Biochemist: This site mixes greasy side chains with acidic and basic ones, so a binder has to cover hydrophobic surface without leaving charges buried and unpaired. The target is a DUF559 domain-containing protein from Asticcacaulis, and the starting design is a helical minibinder of 70 residues.

Target sequence: MRPQIKLPLARKLRREMTPPEVMIWSRLKGAPNSELRFRRQHPVGPYVLDFYCAKARLAIEIDGQIHGLAVVAHKDEQRDTWLRSQGIDVIRINAADVMADADAVAGIIWDSASARLQR

Starting binder: MKKKYSKKEKKKFKRYKIAIKLLYNIYKNSSDKKTKKWALRQMKKLFKNLSPRDAKAILEWLKKEIKKRQ

Predicted starting complex, target first:
Amino acid sequence: MRPQIKLPLARKLRREMTPPEVMIWSRLKGAPNSELRFRRQHPVGPYVLDFYCAKARLAIEIDGQIHGLAVVAHKDEQRDTWLRSQGIDVIRINAADVMADADAVAGIIWDSASARLQR
Amino acid sequence: MKKKYSKKEKKKFKRYKIAIKLLYNIYKNSSDKKTKKWALRQMKKLFKNLSPRDAKAILEWLKKEIKKRQ
């Protein structure tokens, strides 16, 4: 019997998280309550958000993992402008900080989301 | 100062550095005024829990970190 991986399944299997994304997701998926629940790879309009808390309208993006690689700034600015128009705030987190202390990072994320809900 | 930092105090200091860096980035980059004000308040709280020497050390470290990202 020969196993075959259909193309759609192969794409799913290739959507792997980087080590810092794995570390932070392991904390975020254990939300302290349902209003602080984050979702991974959440589609919104024309974009897909790495981690998103709908109740707080808060997105988390991990960057800085690969030194020397740069994202085109105007592309990021266009996306940020659109997200802002939708009331969505983005916190960008340095991958090195996650690797150094994922618990401290997750704590700040939780506190930020909580503060936004109390509004 | 009678004693150097214990293992527990060194861990707390390291966590303060990470927390302050994250809060600074939230303060600078958030599009929401409430979130920016919240981040500033949290930073002030953390600095109040530090000796003046430690606060100065963390502030100097933060300046270096910000330059690296630019």
């Amino acid at each position: 019997m020969r196993p075959q991986i259909k193309l759609p399944l192969a794409r799913k299997l290739r959507r792997e998280m980087t080590p810092p994304e794995v570390m932070i997701w392991s904390r975020l998926k254990g939300a302290p309550n349902s209003e602080l629940r984050f979702r991974r790879q959440h589609p919104v309009g024309p974009y897909v958000l790495d981690f998103y808390c709908a109740k707080a309208r808060l997105a988390i993006e991990i960057d800085g993992q690969i030194h020397g690689l740069a994202v085109v700034a105007h592309k990021d600015e266009q996306r940020d402008t659109w997200l802002r128009s939708q009331g969505i705030d983005v916190i960008r987190i340095n991958a090195a900080d996650v690797m150094a202390d994922a618990d401290a990072v997750a704590g700040i994320i939780w506190d930020s989301a909580s503060a936004r809900l109390q509004r | 100062m009678k004693k150097k930092y214990s293992k527990k105090e060194k861990k707390k200091f390291k966590r303060y550095k990470i927390a302050i860096k994250l809060l600074y980035n939230i303060y600078k980059n958030s599009s929401d005024k409430k979130t920016k004000k919240w981040a500033l308040r949290q930073m002030k709280k953390l600095f109040k829990n530090l000796s003046p020497r430690d606060a100065k050390a963390i502030l100097e470290w933060l300046k270096k970190e910000i330059k690296k990202r630019q």

How do they meet?

Structural biologist: Every structure and outcome we discuss is computed, and none is measured. The binder's first helix lays Leu22, Leu23 and Ile26 against the target's Ile91, Ile93, Val105 and Ile108. A binder loop then passes target Arg84 and Asp89, and the second helix meets the target helix bearing Asp111 and Arg116. Any residue I number above 70 belongs to the target, and the rest are the binder's.

Biochemist: What does K34N do in the second helix?

Structural biologist: It is predicted to be neutral. Lys34 lies against the target's Arg119, positive beside positive, while asparagine hardly reaches it. Relief of the repulsion may offset the lost contact. The starting design stays.

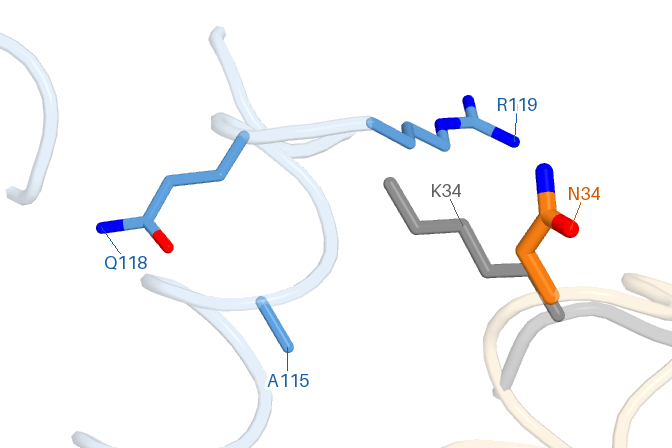
K34N near target Ala115, Gln118 and Arg119, with the old side chain gray, the new one orange and target residues blue. Throughout, dashed lines are the polar contacts of just the one model drawn; the description keeps to bonds found in a majority of the models.

Biochemist: And L22V, K34D and W38Y together?

Structural biologist: That variant is inferior by the score. Asp34 forms a salt bridge with target Arg119, and Tyr38 keeps the tryptophan's neighbors. But the shorter Val22 loses Ile93 and Val105, keeping Ile108 and meeting Asp97, while binder Asp32 comes close to the like-charged Asp89. Poorer hydrophobic coverage may outweigh the new charge pair, though the substitutions aren't separated.

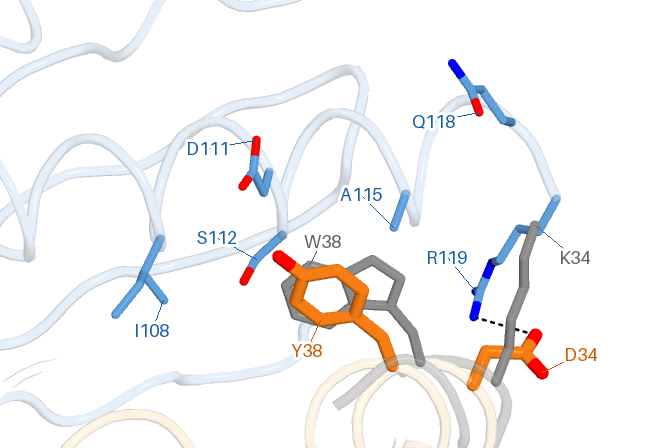
W38Y and K34D with target Asp111, Ser112, Ala115 and Arg119.

Biochemist: What about S31F, in the loop?

Structural biologist: The modelled interaction gets stronger, making this the best design so far. Ser31 touches target Arg84 and hydrogen-bonds to Asp89. Phenylalanine gives up that bonding but spreads across Arg84, Gly87, Ile88 and Asp89. A flat ring can rest on backbone and on the carbon portions of charged side chains, which probably explains why it suits such a polar patch.

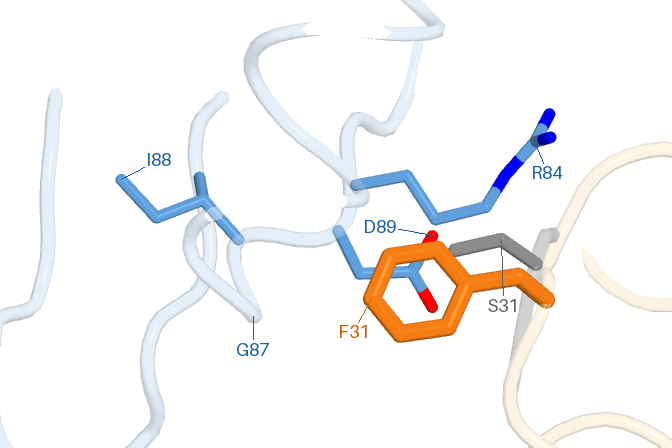
S31F with target Arg84, Gly87, Ile88 and Asp89.

Biochemist: With Phe31 carried forward, how do L22N, L23I and K34L fare?

Structural biologist: They underperform badly in silico, and the binder can't be placed reliably. In the best design so far, Leu22 contacts target Val105 and Ile108, Leu23 also meets Ile108, and Lys34 only grazes Arg119. I suspect Asn22, because burying an amide against hydrocarbon costs it hydrogen bonds to water.

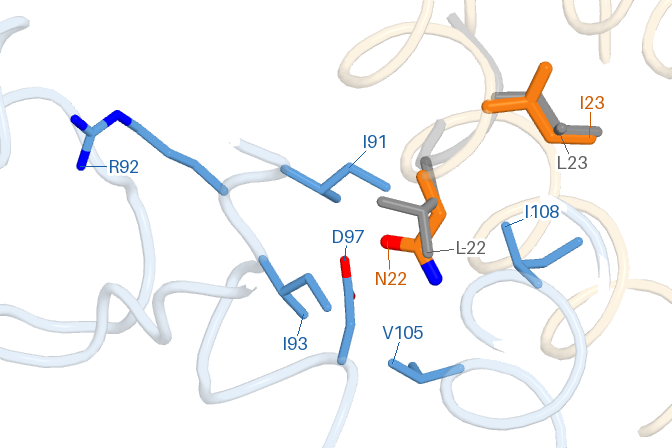
L22N and L23I laid onto the earlier design's pose, near target Ile93, Val105 and Ile108.

Biochemist: What happens with K21A, L22Y and F31K?

Structural biologist: The variant is far inferior by the score, with no dependable binding geometry. Alanine cannot keep Lys21's salt bridge to target Asp97, tyrosine may be too bulky for Leu22's place, and Lys31 would bring positive charge toward Arg84. Any of these could contribute.

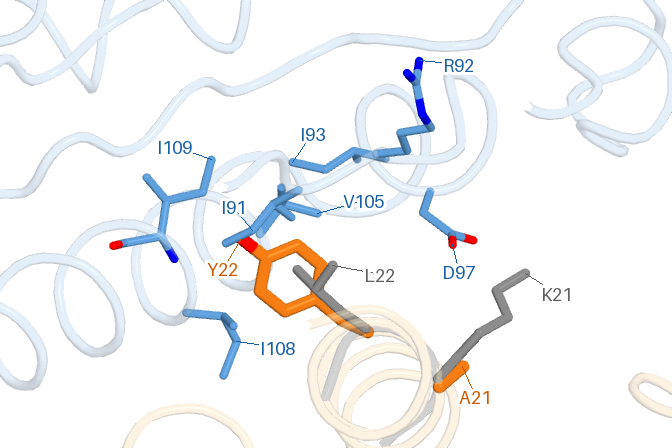
L22Y and K21A overlaid on the earlier pose, with target Asp97, Val105 and Ile108.

Biochemist: And R15K, S30K and W38Y?

Structural biologist: They are predicted to be strongly deleterious, and the new contacts are uncertain. Beforehand, Arg15 pairs with target Asp101, Ser30 hydrogen-bonds to Asp89, and Trp38 covers Asp111, Ser112 and Ala115. Lysine has a suitable charge for either of the first two partners, but it lacks arginine's forked head and is much longer than serine, so geometry may be the problem.

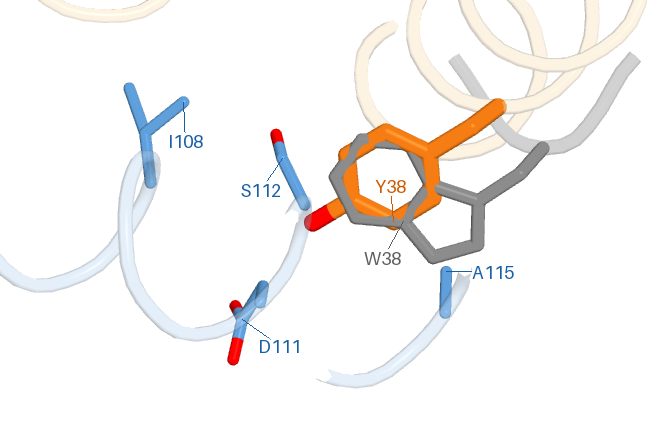
W38Y beside target Ile108, Asp111, Ser112 and Ala115.

Biochemist: What does T35V do alone, in the second helix?

Structural biologist: The modelled interaction is essentially unchanged, so it isn't kept. Thr35 hydrogen-bonds to target Arg116 and Arg119. Valine, similar in shape but with a methyl replacing the hydroxyl, rests against Ala115 and Arg116. Nonpolar contact apparently makes up for the lost bonds.

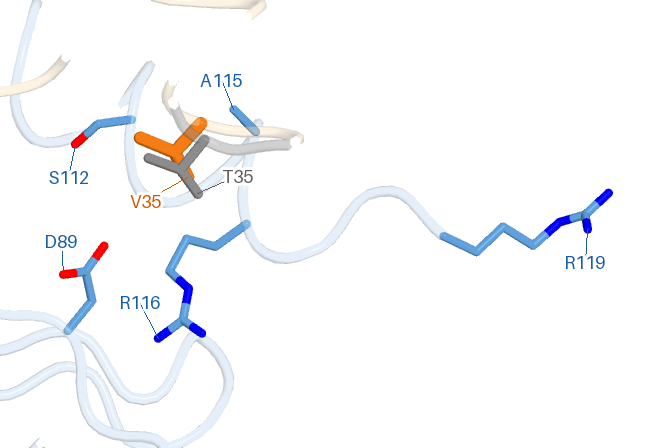
T35V with target Ala115, Arg116 and Arg119.

Biochemist: How about K21N, I26F and S30Y?

Structural biologist: The modelled interaction gets much weaker, and no trustworthy arrangement emerges. The variant removes the charge that pairs with target Asp97 and puts large rings where Ile26 meets Ile91 and Ser30 bonds to Asp89. Lost attraction and crowding are both plausible.

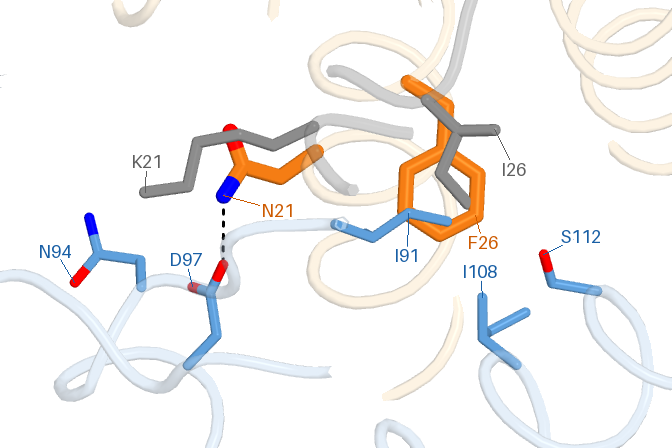
I26F and K21N near target Ile91, Asp97 and Ile108.

Biochemist: What comes of S6T, F13Y and W38Y?

Structural biologist: This variant outperforms the best design so far in silico, and all three substitutions carry forward. Positions 6 and 13 have no lasting contact with the target before or after. Tyr38 covers Asp111, Ser112 and Ala115 as tryptophan does, and adds a hydrogen bond to Asp111. Nearby, binder Lys34 gains a bond to the Gln118 backbone, while Thr35 loses its bond to Arg116. Tyrosine is a tempting explanation, but it isn't isolated, and it also appears in two unsuccessful combinations.

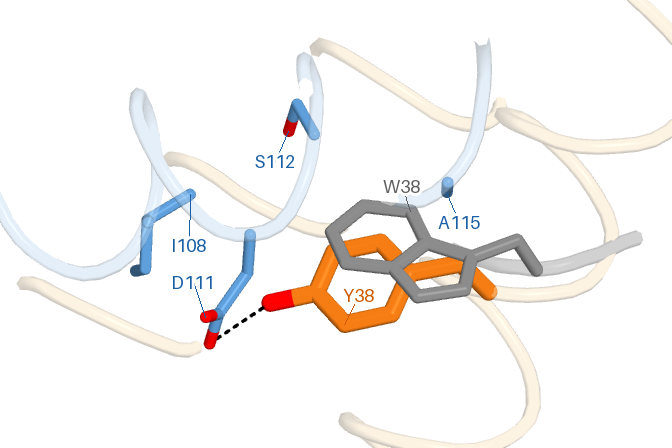
W38Y with target Ile108, Asp111, Ser112 and Ala115.

Biochemist: From there, what about I26T, F31Y and T35N?

Structural biologist: They are far inferior by the score, leaving the binder's position unresolved. Threonine offers target Ile91 less hydrocarbon than Ile26 does, and Tyr31 adds a hydroxyl that needs accommodating. Thr35 makes only glancing contact beforehand. I can't divide the blame.

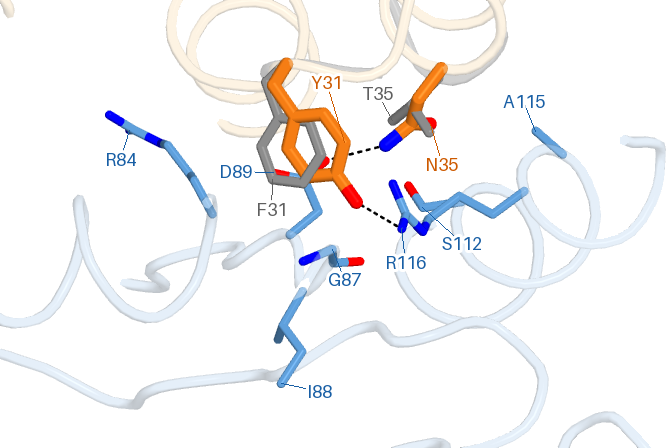
F31Y and T35N near target Arg84, Asp89 and Arg116.

Biochemist: And I18P, L23P and N25S, all in the first helix?

Structural biologist: They are predicted to be severely deleterious, with no credible docked structure. Ile18 ordinarily touches target Asp97 and Leu23 touches Ile108, while Asn25 has no steady partner. Proline lacks the backbone NH that a helix needs, so two of them probably distort this one.

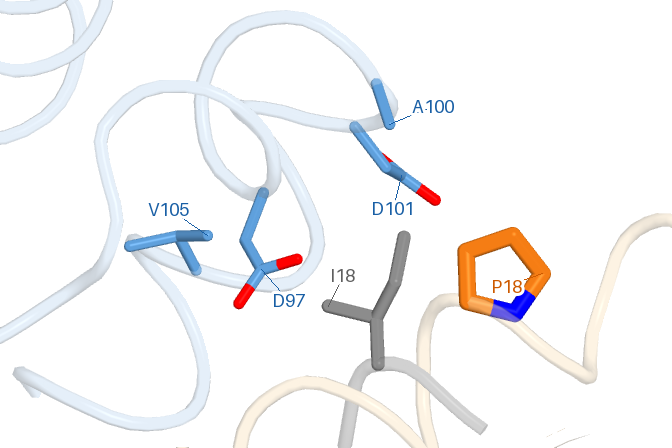
I18P with target Asp97, Ala100, Asp101 and Val105.

Biochemist: What does A19K do in that helix?

Structural biologist: It is level by the score, and alanine stays. Ala19 just brushes target Ile108, whereas lysine lies along Ala104 and Ile108. There seems to be room, but the charge gains no partner, and the extra contact brings no predicted benefit.

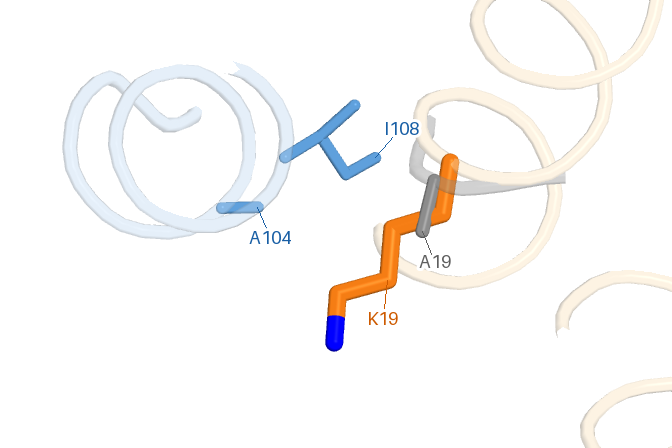
A19K beside target Ala104 and Ile108.

Biochemist: How do L22V, F31Q and K34Y compare?

Structural biologist: They underperform in silico. Val22 again loses target Val105. Gln31 hydrogen-bonds to Arg84 but gives up the ring's contact with Gly87, Ile88 and Asp89. Tyr34 leans on Arg119 in place of lysine's bond to Gln118, and Tyr38 loses its bond to Asp111. Both Val22 variants fall behind, which suggests that leucine's reach matters.

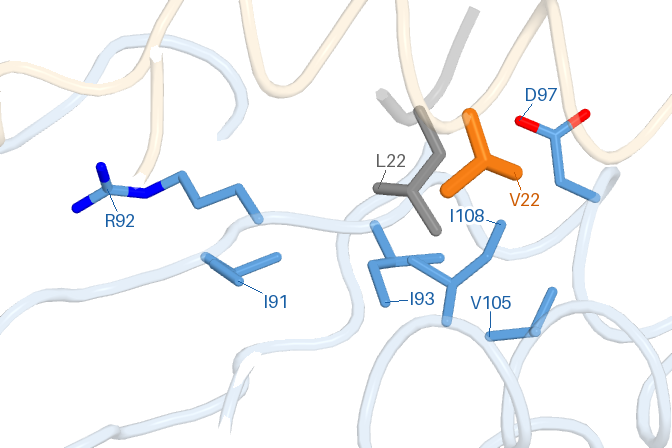
L22V with target Ile93, Asp97, Val105 and Ile108.

Biochemist: What about K2S, F31D and R53E?

Structural biologist: The modelled interaction gets weaker. Positions 2 and 53 make no consistent target contact in either form, which points toward position 31. Aspartate forms a salt bridge with target Arg84 but loses the ring's broad coverage, and Tyr38 slips off Ser112. A surface charge pair competes with water and may not repay that loss.

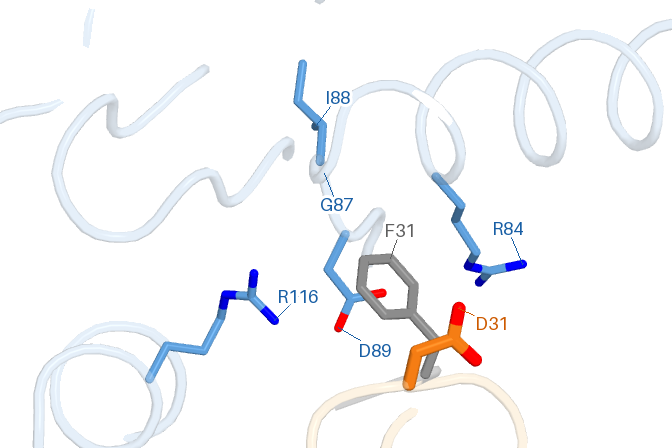
F31D with target Arg84, Gly87, Ile88 and Asp89.

Biochemist: And I18H, F31Y and T35Q?

Structural biologist: That variant is far inferior by the score. His18 turns a simple contact with target Asp97 into a hydrogen bond, Tyr31 bonds to Arg116 and the backbone of Gly87 and Ile88, and Gln35 settles against Ser112 and Arg116. Against that, binder Asp32 approaches the like-charged Asp89, and Arg15 leaves Ala104. These contacts don't readily explain so large a drop, but they show that added hydrogen bonds guarantee nothing.

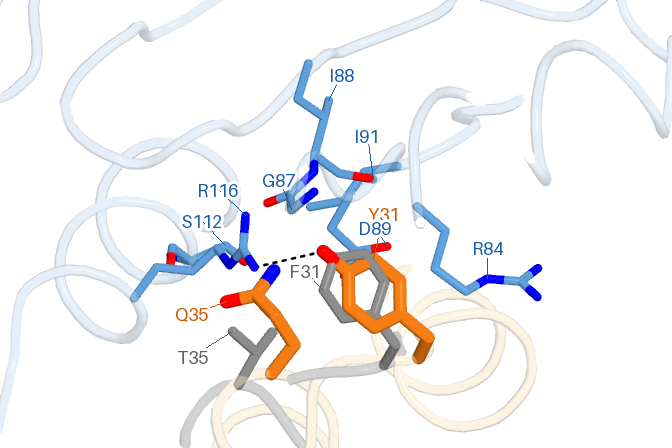
F31Y and T35Q with target Arg84, Gly87, Ile88, Ser112 and Arg116.

Biochemist: What happens with K14S, N25W and T35V?

Structural biologist: Together they are predicted to be beneficial, giving a new best design so far. Val35 sits against target Arg116, which threonine only skims, and Lys34 gains contact with Arg116 while losing its bond to Gln118. Positions 14 and 25 have no persistent target contact before or after. Since T35V alone is neutral in an earlier background, the gain may involve indirect effects of the other two or the changed surroundings. The contacts don't settle it.

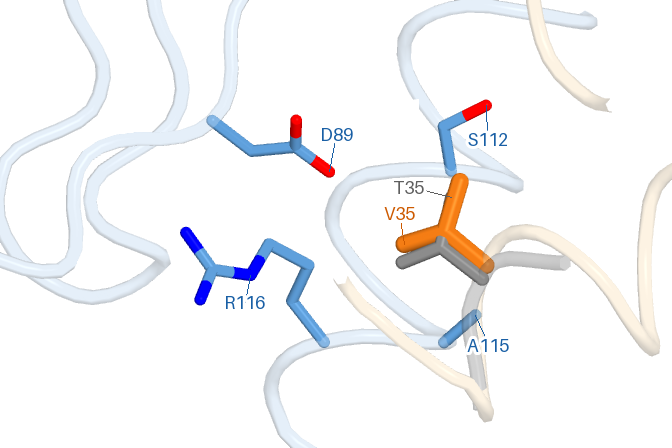
T35V near target Asp89, Ser112, Ala115 and Arg116.

Biochemist: Keeping those three, what do I18N, S30F and F31L do?

Structural biologist: They underperform heavily in silico, and the complex is too uncertain to read. Phe30 has no hydroxyl to offer target Asp89, Leu31 lacks the flat ring, and Asn18 changes the surface facing Asp97. Disruption of the loop is a reasonable guess.

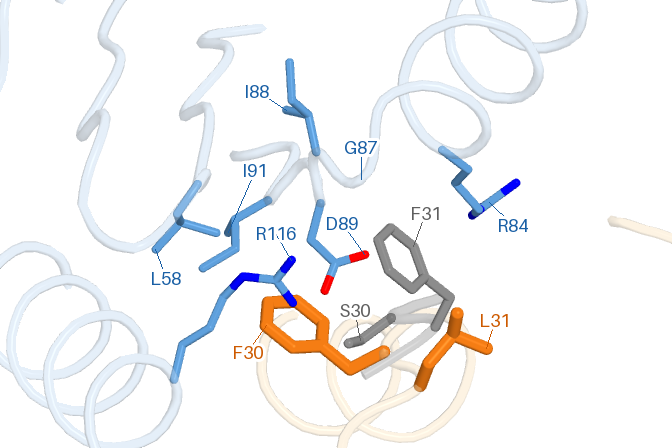
F31L and S30F with target Arg84, Gly87, Ile88 and Asp89.

Biochemist: How about K21E, L22S and V35I?

Structural biologist: The modelled interaction gets far weaker, without a reliable placement. Glu21 would face target Asp97 with the same charge, and serine would leave Val105 and Ile108 poorly covered. Enlarging Val35 beside Arg116 looks milder, though its effect isn't separable.

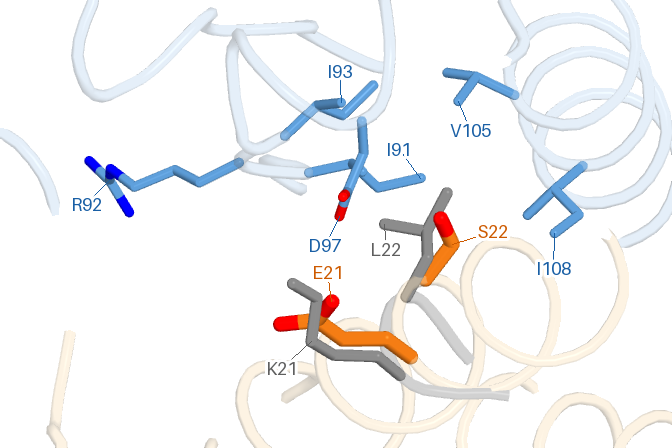
L22S and K21E superimposed on the earlier pose, with target Asp97, Val105 and Ile108.

Biochemist: And L23V, S30R and K34R?

Structural biologist: They are predicted to be highly deleterious, and no convincing binding mode appears. Valine shortens the side chain reaching target Ile108, and arginine may not fit where Ser30 meets Asp89. Arg34 keeps the charge of a lysine that lies along Ala115, Arg116 and Gln118, so I suspect the other two more.

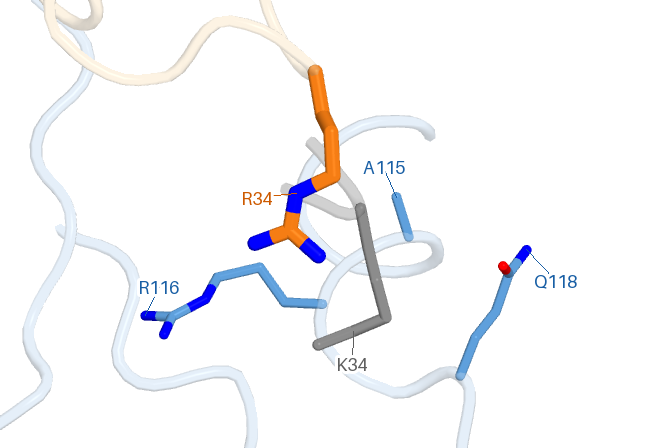
K34R laid onto the earlier pose, beside target Ala115, Arg116 and Gln118.

Biochemist: Which design comes out best overall?

Structural biologist: The one carrying S6T, F13Y, K14S, N25W, S31F, T35V and W38Y. It is far superior to the start by the score, and its interface is predicted with confidence.

Final binder: MKKKYTKKEKKKYSRYKIAIKLLYWIYKNSFDKKVKKYALRQMKKLFKNLSPRDAKAILEWLKKEIKKRQ

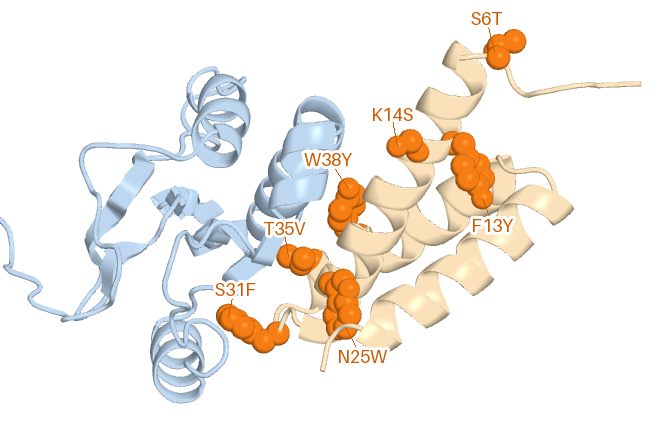
The whole final complex, with the target pale blue, the binder pale orange and side chains that differ from the start as orange spheres.

Biochemist: So what does this target want from a binder?

Structural biologist: The predictions favor a first helix with aliphatic side chains, Leu22 and Leu23 over the target's Val105 and Ile108 region and Ile26 on Ile91. Beside them, positive Arg15 and Lys21 pair with target Asp101 and Asp97. In the loop, they favor a small hydrogen-bonding Ser30 at Asp89, an acidic Asp32 at Arg116, and phenylalanine at 31, the only gain traced to a single substitution. On the second helix, the favored design has compact Val35 against Arg116 and Tyr38 bonded to Asp111, while positions 19 and 34 show some tolerance.

The predictions disfavor variants with shorter, polar or bulkier residues at 22, large ones at 30, no positive charge at 21, or prolines in the first helix, although that evidence comes from combined substitutions. They also disfavor those that trade the broad contact of Phe31 for a hydrogen bond or salt bridge.